# How side chains shape a nanobody interface on a bacterial sugar hydrolase

An aspartate in a surface loop is the most distinctive residue of this site: an acidic, hydrogen-bonding group beside a patch that is otherwise largely greasy and aromatic. The target is UDP-2,4-diacetamido-2,4,6-trideoxy-beta-L-altropyranose hydrolase from Arcobacteraceae, possibly one domain of it. The enzyme belongs to the pathway that makes pseudaminic acid, a bacterial surface sugar.

The binder is a nanobody, numbered here sequentially along its chain rather than by an antibody scheme.

Target sequence: MKKILFRCDSSSTIGLGHVKRCLVLAKRLEEQNKDLHIAFSTLDLKGNINQEILKNGFVIYFLKDTNVNFLNDILKKQGIDFLIIDSYDIDDVFEKNIK

Starting nanobody sequence: QVQLVESGGGLVQAGGSLRLSCAASESNPDIGSMGWFRQAPGPEREFVATISFSNGNTYYRNSVKGRFTISRDNAKNTVYLQMNNMKPEDTAVYYCAAWDSRGLFILDYADYWGQGTQVTVSS

In silico complex, binder last:
């Protein structure tokens, strides 16, 4: 079983597009491969749509802040195989790997 | 040491309501969130609802959203789960859960657990 982590945020200031795009991709991946574990790593911000992530059956690993150490801890402890990033606050290298 | 004490479990008719309470035995400034999990007969414990102490944000398992409401008493480290329009599939042992504010907030498990309270919904 492959473990995929989506890193994206939503809020009244960031907007909803990052999470919405990631949900579309996650649903498509889930439809194409039944042997996936898909999770989302998000900040718990005001005006978010994180409840939509739960509505679609995906788990959330909340981040305390944007310190990369929190994300790295999740990657290691949860045994994540693939990281997909959609965020303005994340290194361009990660965005290029997704696109 | 944090102890979580649940109350309010019991038997209720389908369509009825029940209110669970959970209190931390001592105020612990390191508790960042509290919530509820449940376990029906079987090996898996499932997330039900959470509330953040820092911003008040709530999250619900999809099957209970719109029927269950989690809330907190700001003057006490107490959370409540109001369960309305209950269904037989809500029958389970309900566990109060808490997350340390310094650790990860992961909806797959919690840092602290109560002993559980039985909720049974008759048809």
């Amino acid at each position: 079983m492959k473990k995929i982590l989506f890193r994206c945020d939503s809020s009244s200031t960031i907007g909803l597009g990052h999470v919405k795009r990631c949900l579309v991709l996650a649903k498509r991946l889930e439809e194409q491969n039944k042997d996936l574990h898909i999770a989302f790593s998000t900040l718990d911000l005001k005006g978010n749509i994180n409840q939509e992530i739960l509505k679609n059956g995906f788990v959330i690993y909340f981040l305390k802040d944007t310190n990369v150490n929190f994300l790295n801890d999740i990657l290691k402890k949860q045994g994540i195989d693939f990281l997909i990033i959609d965020s303005y606050d994340i290194d361009d290298v990660f965005e290029k790997n997704i696109k | 040491q944090v102890q979580l004490v649940e109350s309010g479990g019991g038997l209720v008719q389908a369509g009825g309501s029940l209110r669970l309470s959970c209190a931390a035995s001592e105020s612990n400034p390191d508790i960042g969130s509290m919530g509820w999990f449940r376990q029906a007969p079987g090996p898996e414990r499932e997330f039900v609802a959470t509330i953040s102490f820092s911003n008040g944000n709530t999250y619900y398992r999809n099957s209970v959203k719109g029927r269950f409401t989690i809330s907190r008493d700001n003057a006490k480290n107490t959370v409540y789960l109001q369960m309305n329009n209950m269904k037989p599939e809500d029958t389970a042992v309900y566990y109060c859960a808490a997350w340390d504010s310094r650790g990860l907030f992961i909806l797959d498990y919690a840092d602290y657990w109560g002993q559980g309270t039985q909720v049974t919904v008759s048809s």

The aspartate is the target's D44. In the starting model, the binder's CDR2 residues N55, N57 and Y59 all hydrogen-bond to it. CDR3 runs along the target's strand residues Y61 and F62, with L104 reaching helix residue I74 and D108 meeting V59 and Y61. Framework residues Y60, N62 and K65 touch the target's Q51 and K55.

Structures and outcomes alike are computed, not measured: a structure prediction model builds each complex, and its view of the interface decides each verdict. Whether any of these nanobodies really binds is unknown. Each candidate is compared with the reference, the best design so far, and replaces it only if it is predicted to do better.

1. Problem: Can L104, in CDR3, change shape without changing size, through L104I? Solution: Predicted affinity stays about level, so the reference keeps L104. Leucine packs against the target's I74; isoleucine does too, and also touches D73. The two side chains are equally greasy and similar in bulk, which probably explains the near tie.

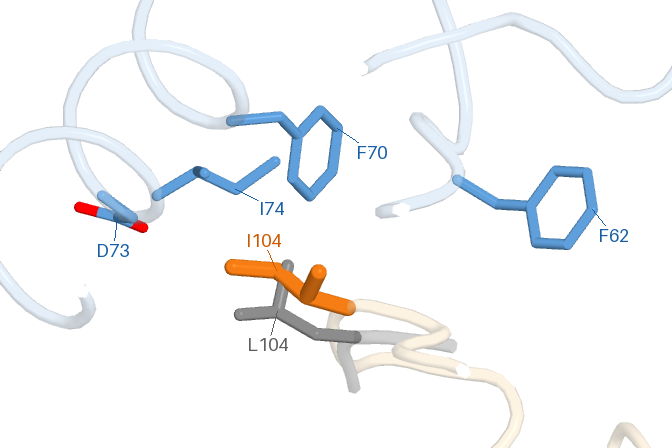
The mutation L104I, with the old side chain in gray, the new one in orange and the target's F62, F70, D73 and I74 in blue. The close-ups each come from a single predicted structure, whose polar contacts are dashed; a bond that most other predictions lack is treated as absent in the text.

2. Problem: What if CDR2 gets a longer amide and CDR3 a large aromatic, through N57Q/L104W? Solution: The pair underperforms the reference in silico and is dropped. N57 had bonded to and packed on the target's D44, while L104 covered I74. The model finds no reliable placement for either new side chain. Because the mutations came together, the loss can't be assigned to one of them.

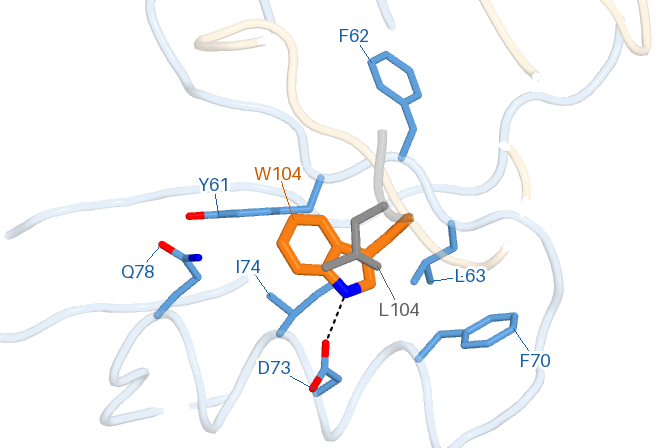
The mutation L104W beside the target's Y61, F62, L63, F70, D73, I74 and Q78.

3. Problem: Can D108, late in CDR3, give up its charge for an aromatic ring, through D108F? Solution: This candidate is predicted to bind more weakly, and the reference stands. The aspartate had packed on the target's V59 and hydrogen-bonded to Y61. Phenylalanine's side chain can't form hydrogen bonds of that kind, a likely part of the loss, though its own position is not modelled with confidence.

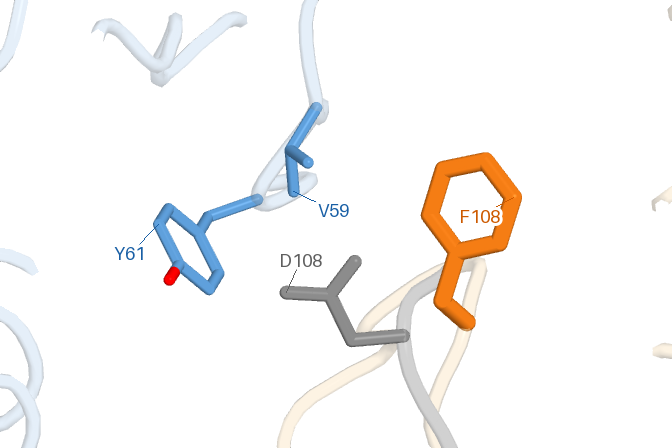
The mutation D108F near the target's V59 and Y61.

4. Problem: How does CDR2 respond when one polar residue becomes aromatic and an aromatic one becomes acidic, through N55F/Y59D? Solution: The model considers this pair less likely to bind, and the reference is unchanged. N55 had bonded to the backbone of the target's D44. Y59 had bonded to D44, N48 and N50 and packed on L54 and F62. A new aspartate near D44 would place like charges close together, a plausible cost, but the two mutations are not separated.

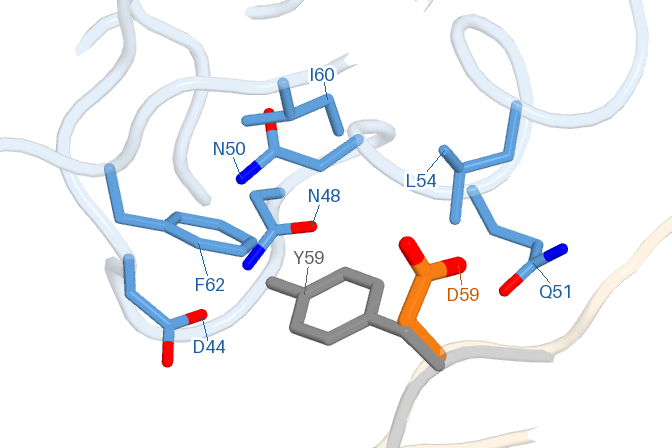
The mutation Y59D, laid onto the earlier design's pose, with the target's D44, N48, N50, Q51, L54, I60 and F62.

5. Problem: Can Y59 become a compact proline while D108 becomes greasy, through Y59P/D108L? Solution: Predicted affinity falls, and neither mutation is kept. Both original residues combined packing with hydrogen bonds: Y59 to the target's D44, N48 and N50, and D108 to Y61. Neither replacement side chain can hydrogen-bond, which may explain the drop. With both new poses uncertain, their shares remain unknown.

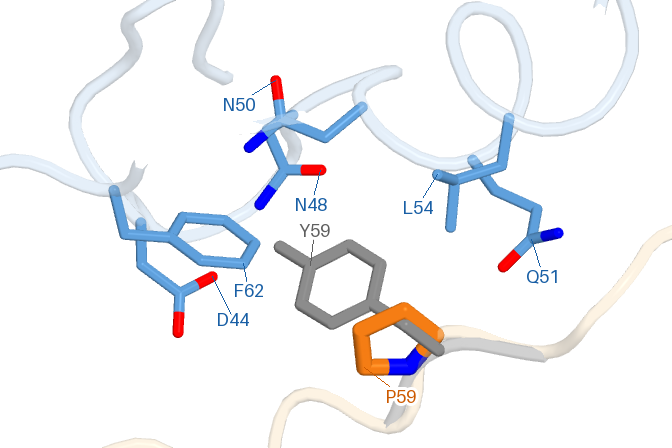
The mutation Y59P, laid onto the earlier design's pose, with the target's D44, N48, N50, Q51, L54 and F62.

6. Problem: N57 sits in CDR2 opposite an acid. Can it become an acid itself, through N57D? Solution: The mutation is predicted to weaken binding, and N57 stays. Asparagine is neutral and had both bonded to and packed on the target's D44. Aspartate is almost the same size but negatively charged, so repulsion between the two acids is the likely reason. The model gives no dependable new contacts.

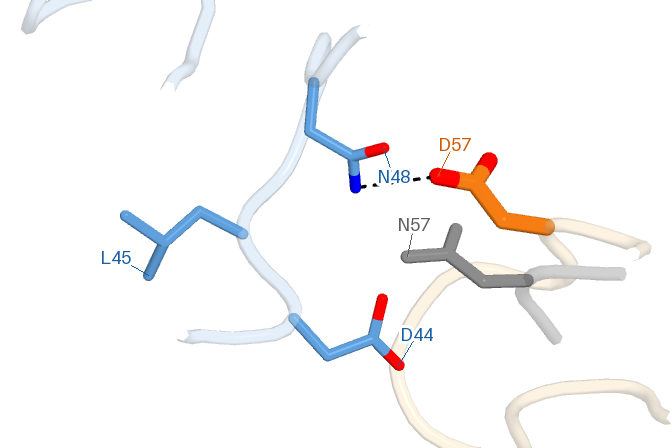
The mutation N57D facing the target's D44, L45 and N48.

7. Problem: Would a smaller, uncharged polar residue serve at the same CDR2 position, through N57T? Solution: It underperforms in silico, so the reference again keeps N57. Threonine can hydrogen-bond, but it is shorter than asparagine and lacks the amide. That probably makes it a poorer partner for the target's D44, although its placement is too uncertain to show which contacts survive.

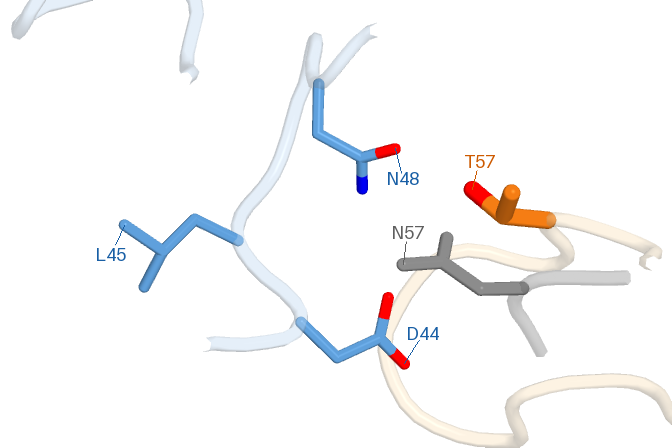
The mutation N57T with the target's D44, L45 and N48.

8. Problem: What follows from trimming S101 and removing the charge of D108, both in CDR3, through S101A/D108L? Solution: This candidate is predicted to bind more weakly and is set aside. S101 had used its backbone to bond to the target's K64, something alanine could in principle still do. D108 had bonded to Y61, which leucine's side chain cannot. That hints at D108L as the costlier change, but the pair does not prove it, and neither pose is certain.

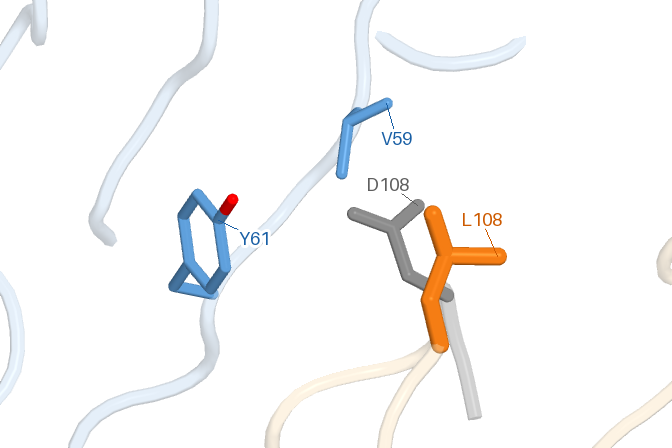
The mutation D108L next to the target's V59 and Y61.

9. Problem: Can CDR3 trade an aromatic for an amide at one position and an acid for an aromatic at another, through F105Q/D108Y? Solution: The model rates binding as less likely, and the reference holds. F105 had packed on the target's F62 while pairing with it backbone to backbone; D108 had met V59 and Y61. Glutamine offers no ring to set against F62, a possible cause, but the joint change and unsettled poses leave the blame open.

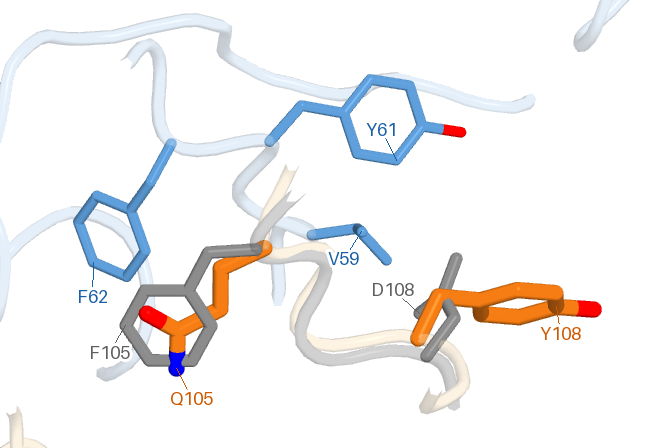
The mutations F105Q and D108Y with the target's V59, Y61 and F62.

10. Problem: What if CDR2 gains a ring at N55 and CDR3 a flat aromatic at L104, through N55H/L104F? Solution: The pair is predicted to bind far more tightly and becomes the new reference, carrying H55 and F104. N55 had bonded to the backbone of the target's D44; H55 instead packs on L45 and K46. L104 had covered I74, while F104 spreads over Y61, L63, D73 and I74. S52 and N57 gain bonds to D44 and the L45 backbone, N62 gains one to the K55 backbone, and S101 loses its bond to K64. The wider aromatic contact probably helps, but the pair shares the credit.

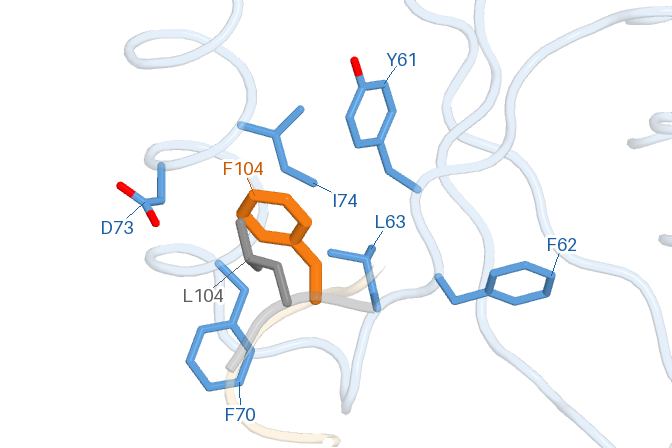
The mutation L104F among the target's Y61, F62, L63, F70, D73 and I74.

11. Problem: Can CDR3 take a polar residue at I106 and a longer acid at D108, through I106T/D108E? Solution: The candidate outperforms the reference in silico, and both mutations carry forward. I106 had packed on the target's Y61; T106 still does, and its side chain adds a hydrogen bond to the backbone of I60. D108 had only grazed V59 in this reference, whereas E108 packs on it. The longer acid's extra reach is a reasonable explanation for that contact, though the gain belongs to the pair.

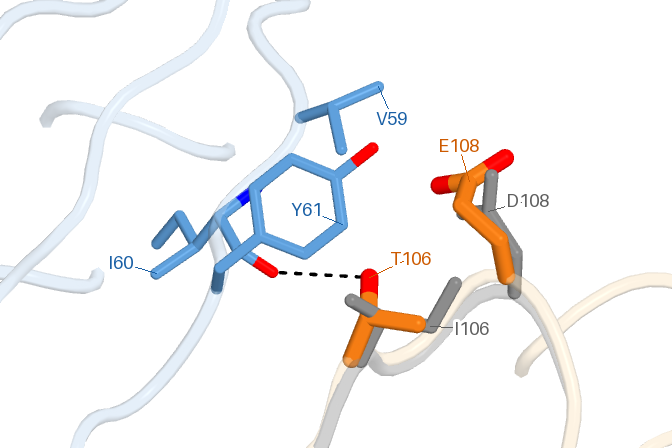
The mutations I106T and D108E beside the target's V59, I60 and Y61.

12. Problem: Can CDR2 carry an added acid and a longer amide, through S54E/N57Q? Solution: Predicted affinity falls, and S54 and N57 remain. S54 had lightly touched the target's D44, but E54 makes no stable contact. N57 had bonded to D44 and to the backbones of D44 and L45; Q57 keeps only the L45 bond and its packing on D44. H55 also loses L45. A second acid near D44 is unlikely to help, but the pair hides each share.

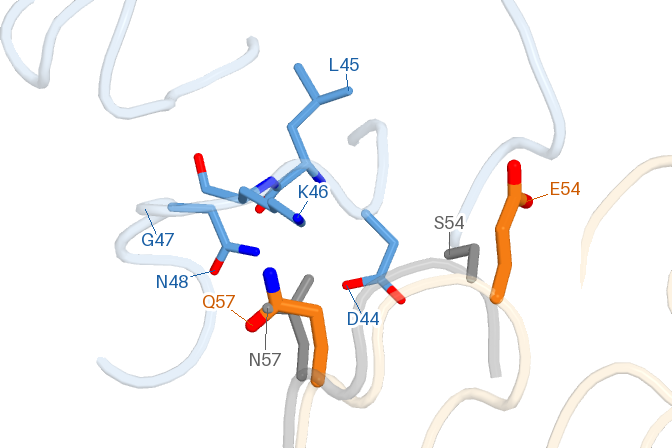
The mutations S54E and N57Q near the target's D44, L45, K46, G47 and N48.

13. Problem: What if two neighboring CDR2 contacts both become larger rings, through N57H/Y59W? Solution: The pair is predicted to bind far more weakly, and the reference stays. N57 and Y59 had supplied a cluster of bonds to the target's D44, with Y59 also reaching N48 and N50. The model cannot place either replacement reliably. Disruption of that polar cluster is the simplest reading, but this pair cannot say which ring matters more.

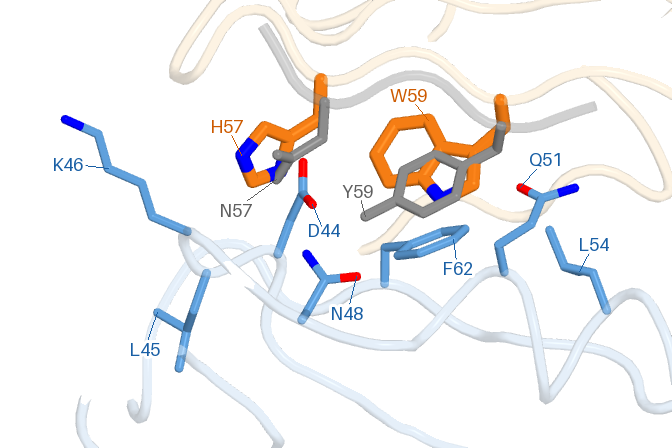
The mutations N57H and Y59W with the target's D44, L45, K46, N48, Q51, L54 and F62.

14. Problem: Can CDR2 add a positive charge while CDR3 loses a little bulk, through S54R/L107V? Solution: This candidate underperforms in silico and is not adopted. R54 gains a bond to the backbone of the target's K64, where S54 had merely touched D44. L107 had packed on L54 and F62; the smaller V107 keeps only L54. F104 also loses D73. The lost bulk may outweigh the new bond, though the mutations remain unseparated.

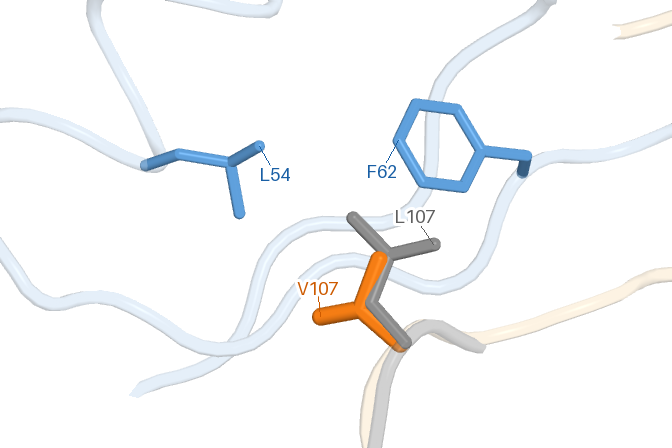
The mutation L107V against the target's L54 and F62.

15. Problem: Do greasy, non-aromatic side chains suit T58 in CDR2 and F105 in CDR3, through T58I/F105L? Solution: Predicted affinity falls sharply, and the reference is kept. I58 still only brushes the target's Q51, as T58 did. L105 packs on F62 but loses the backbone pairing there. Elsewhere, G103 loses its backbone pairing with K64, T106 its bond to I60, and F104 swaps Y61 for F70. Losing the ring at 105 is a likely contributor, but not an isolated one.

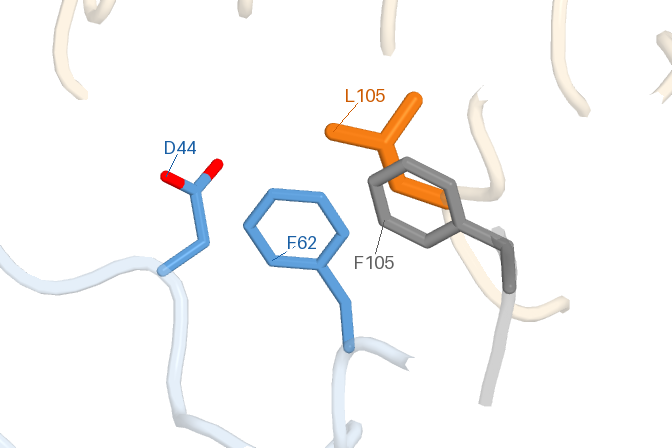
The mutation F105L beside the target's D44 and F62.

16. Problem: Can F105 keep its ring and gain a hydroxyl, through F105Y? Solution: The model sees no real difference, so the reference retains F105. Tyrosine preserves both the packing on the target's F62 and the backbone pairing with it, while Y59 gains contact with Q51. The shared aromatic ring probably explains the parity; the hydroxyl earns no recorded bond.

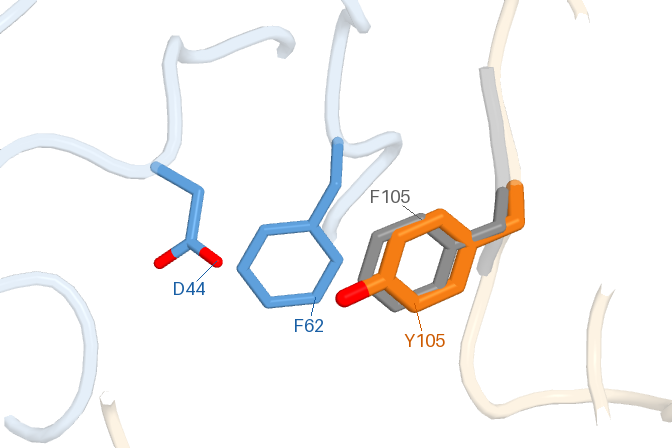
The mutation F105Y with the target's D44 and F62.

17. Problem: What does Y59 in CDR2 do that a bigger aromatic cannot, tested by Y59W alone? Solution: The mutation is predicted to weaken binding severely, and Y59 stays. Tryptophan still packs on the target's D44, N50, L54 and F62, and adds Q51. What disappears is tyrosine's set of hydrogen bonds to D44, N48 and N50, along with N57's bond to the D44 backbone. Lost polar contacts, rather than lost packing, are the likely reason.

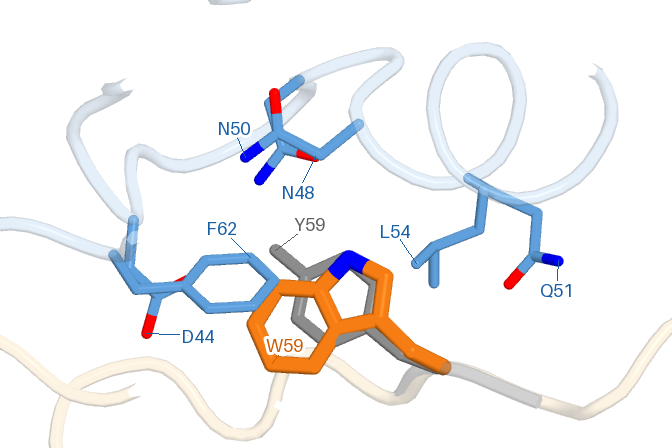
The mutation Y59W among the target's D44, N48, N50, Q51, L54 and F62.

18. Problem: Can the ring at CDR3 position 104 grow further, through F104W? Solution: The candidate is more likely to bind, by the model, and W104 enters the reference. F104 had packed on the target's Y61, L63, D73 and I74. W104 keeps Y61, L63 and I74, and turns the D73 contact into a hydrogen bond. A larger ring that can also hydrogen-bond plausibly suits this greasy patch with an acid at its edge.

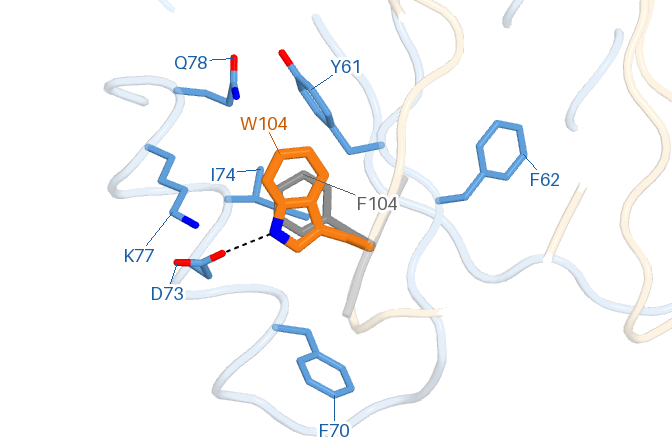
The mutation F104W near the target's Y61, F62, F70, D73, I74, K77 and Q78.

19. Problem: How much do S101 and R102, early in CDR3, matter to the interface, tested by S101G/R102K? Solution: Predicted affinity is essentially unchanged, and the reference is retained. S101 and R102 had each only grazed the target's K64; G101 still does, while K102 makes no lasting contact. W104 gains F70. With so little contact at stake, a neutral result is unsurprising.

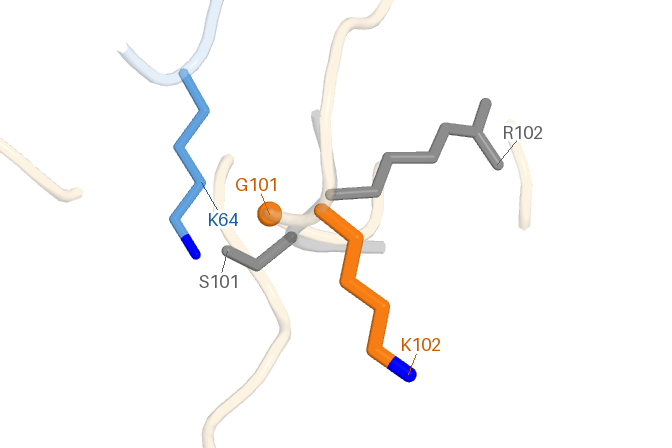
The mutations S101G and R102K beside the target's K64.

The overall best is therefore the candidate that introduced W104. It carries N55H, L104W, I106T and D108E relative to the start, and its predicted advantage over that start is large.

Final nanobody sequence: QVQLVESGGGLVQAGGSLRLSCAASESNPDIGSMGWFRQAPGPEREFVATISFSHGNTYYRNSVKGRFTISRDNAKNTVYLQMNNMKPEDTAVYYCAAWDSRGWFTLEYADYWGQGTQVTVSS

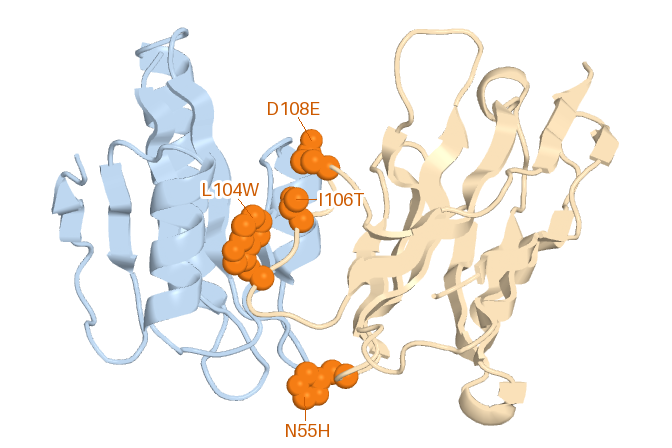
The whole final complex, with the target in pale blue, the binder in pale orange and the side chains that differ from the start as orange spheres.

What does this target want from a binder? Around the target's D44, the predictions favor neutral hydrogen-bonding side chains. N57 is best left alone: aspartate and threonine each do worse by themselves, and glutamine and histidine appear only in losing pairs. Y59 needs both its ring and its hydrogen bonds, since tryptophan alone keeps the packing and still fares far worse. Extra acids near D44 look unwise. H55 belongs to a strongly favored pair, so its own value is unproven.

Over the target's Y61, L63, D73 and I74, position 104 favors a broad aromatic. Tryptophan beats phenylalanine in the improved design, although an earlier pair containing tryptophan lost. Against F62, position 105 accepts phenylalanine or tyrosine, while glutamine and leucine occur only in losing pairs. L107 is the cautious choice beside L54 and F62, because valine was tested only alongside another change.

At the V59 edge, position 108 appears to prefer an acid: phenylalanine alone does worse, leucine and tyrosine sit in losing pairs, and glutamate arrives in a winning one with T106. Positions 101 and 102 look more forgiving, at least for the glycine and lysine pair. S52, Y60, N62, K65 and G103 also contact the target in the final model, but they were never changed, so their importance remains untested.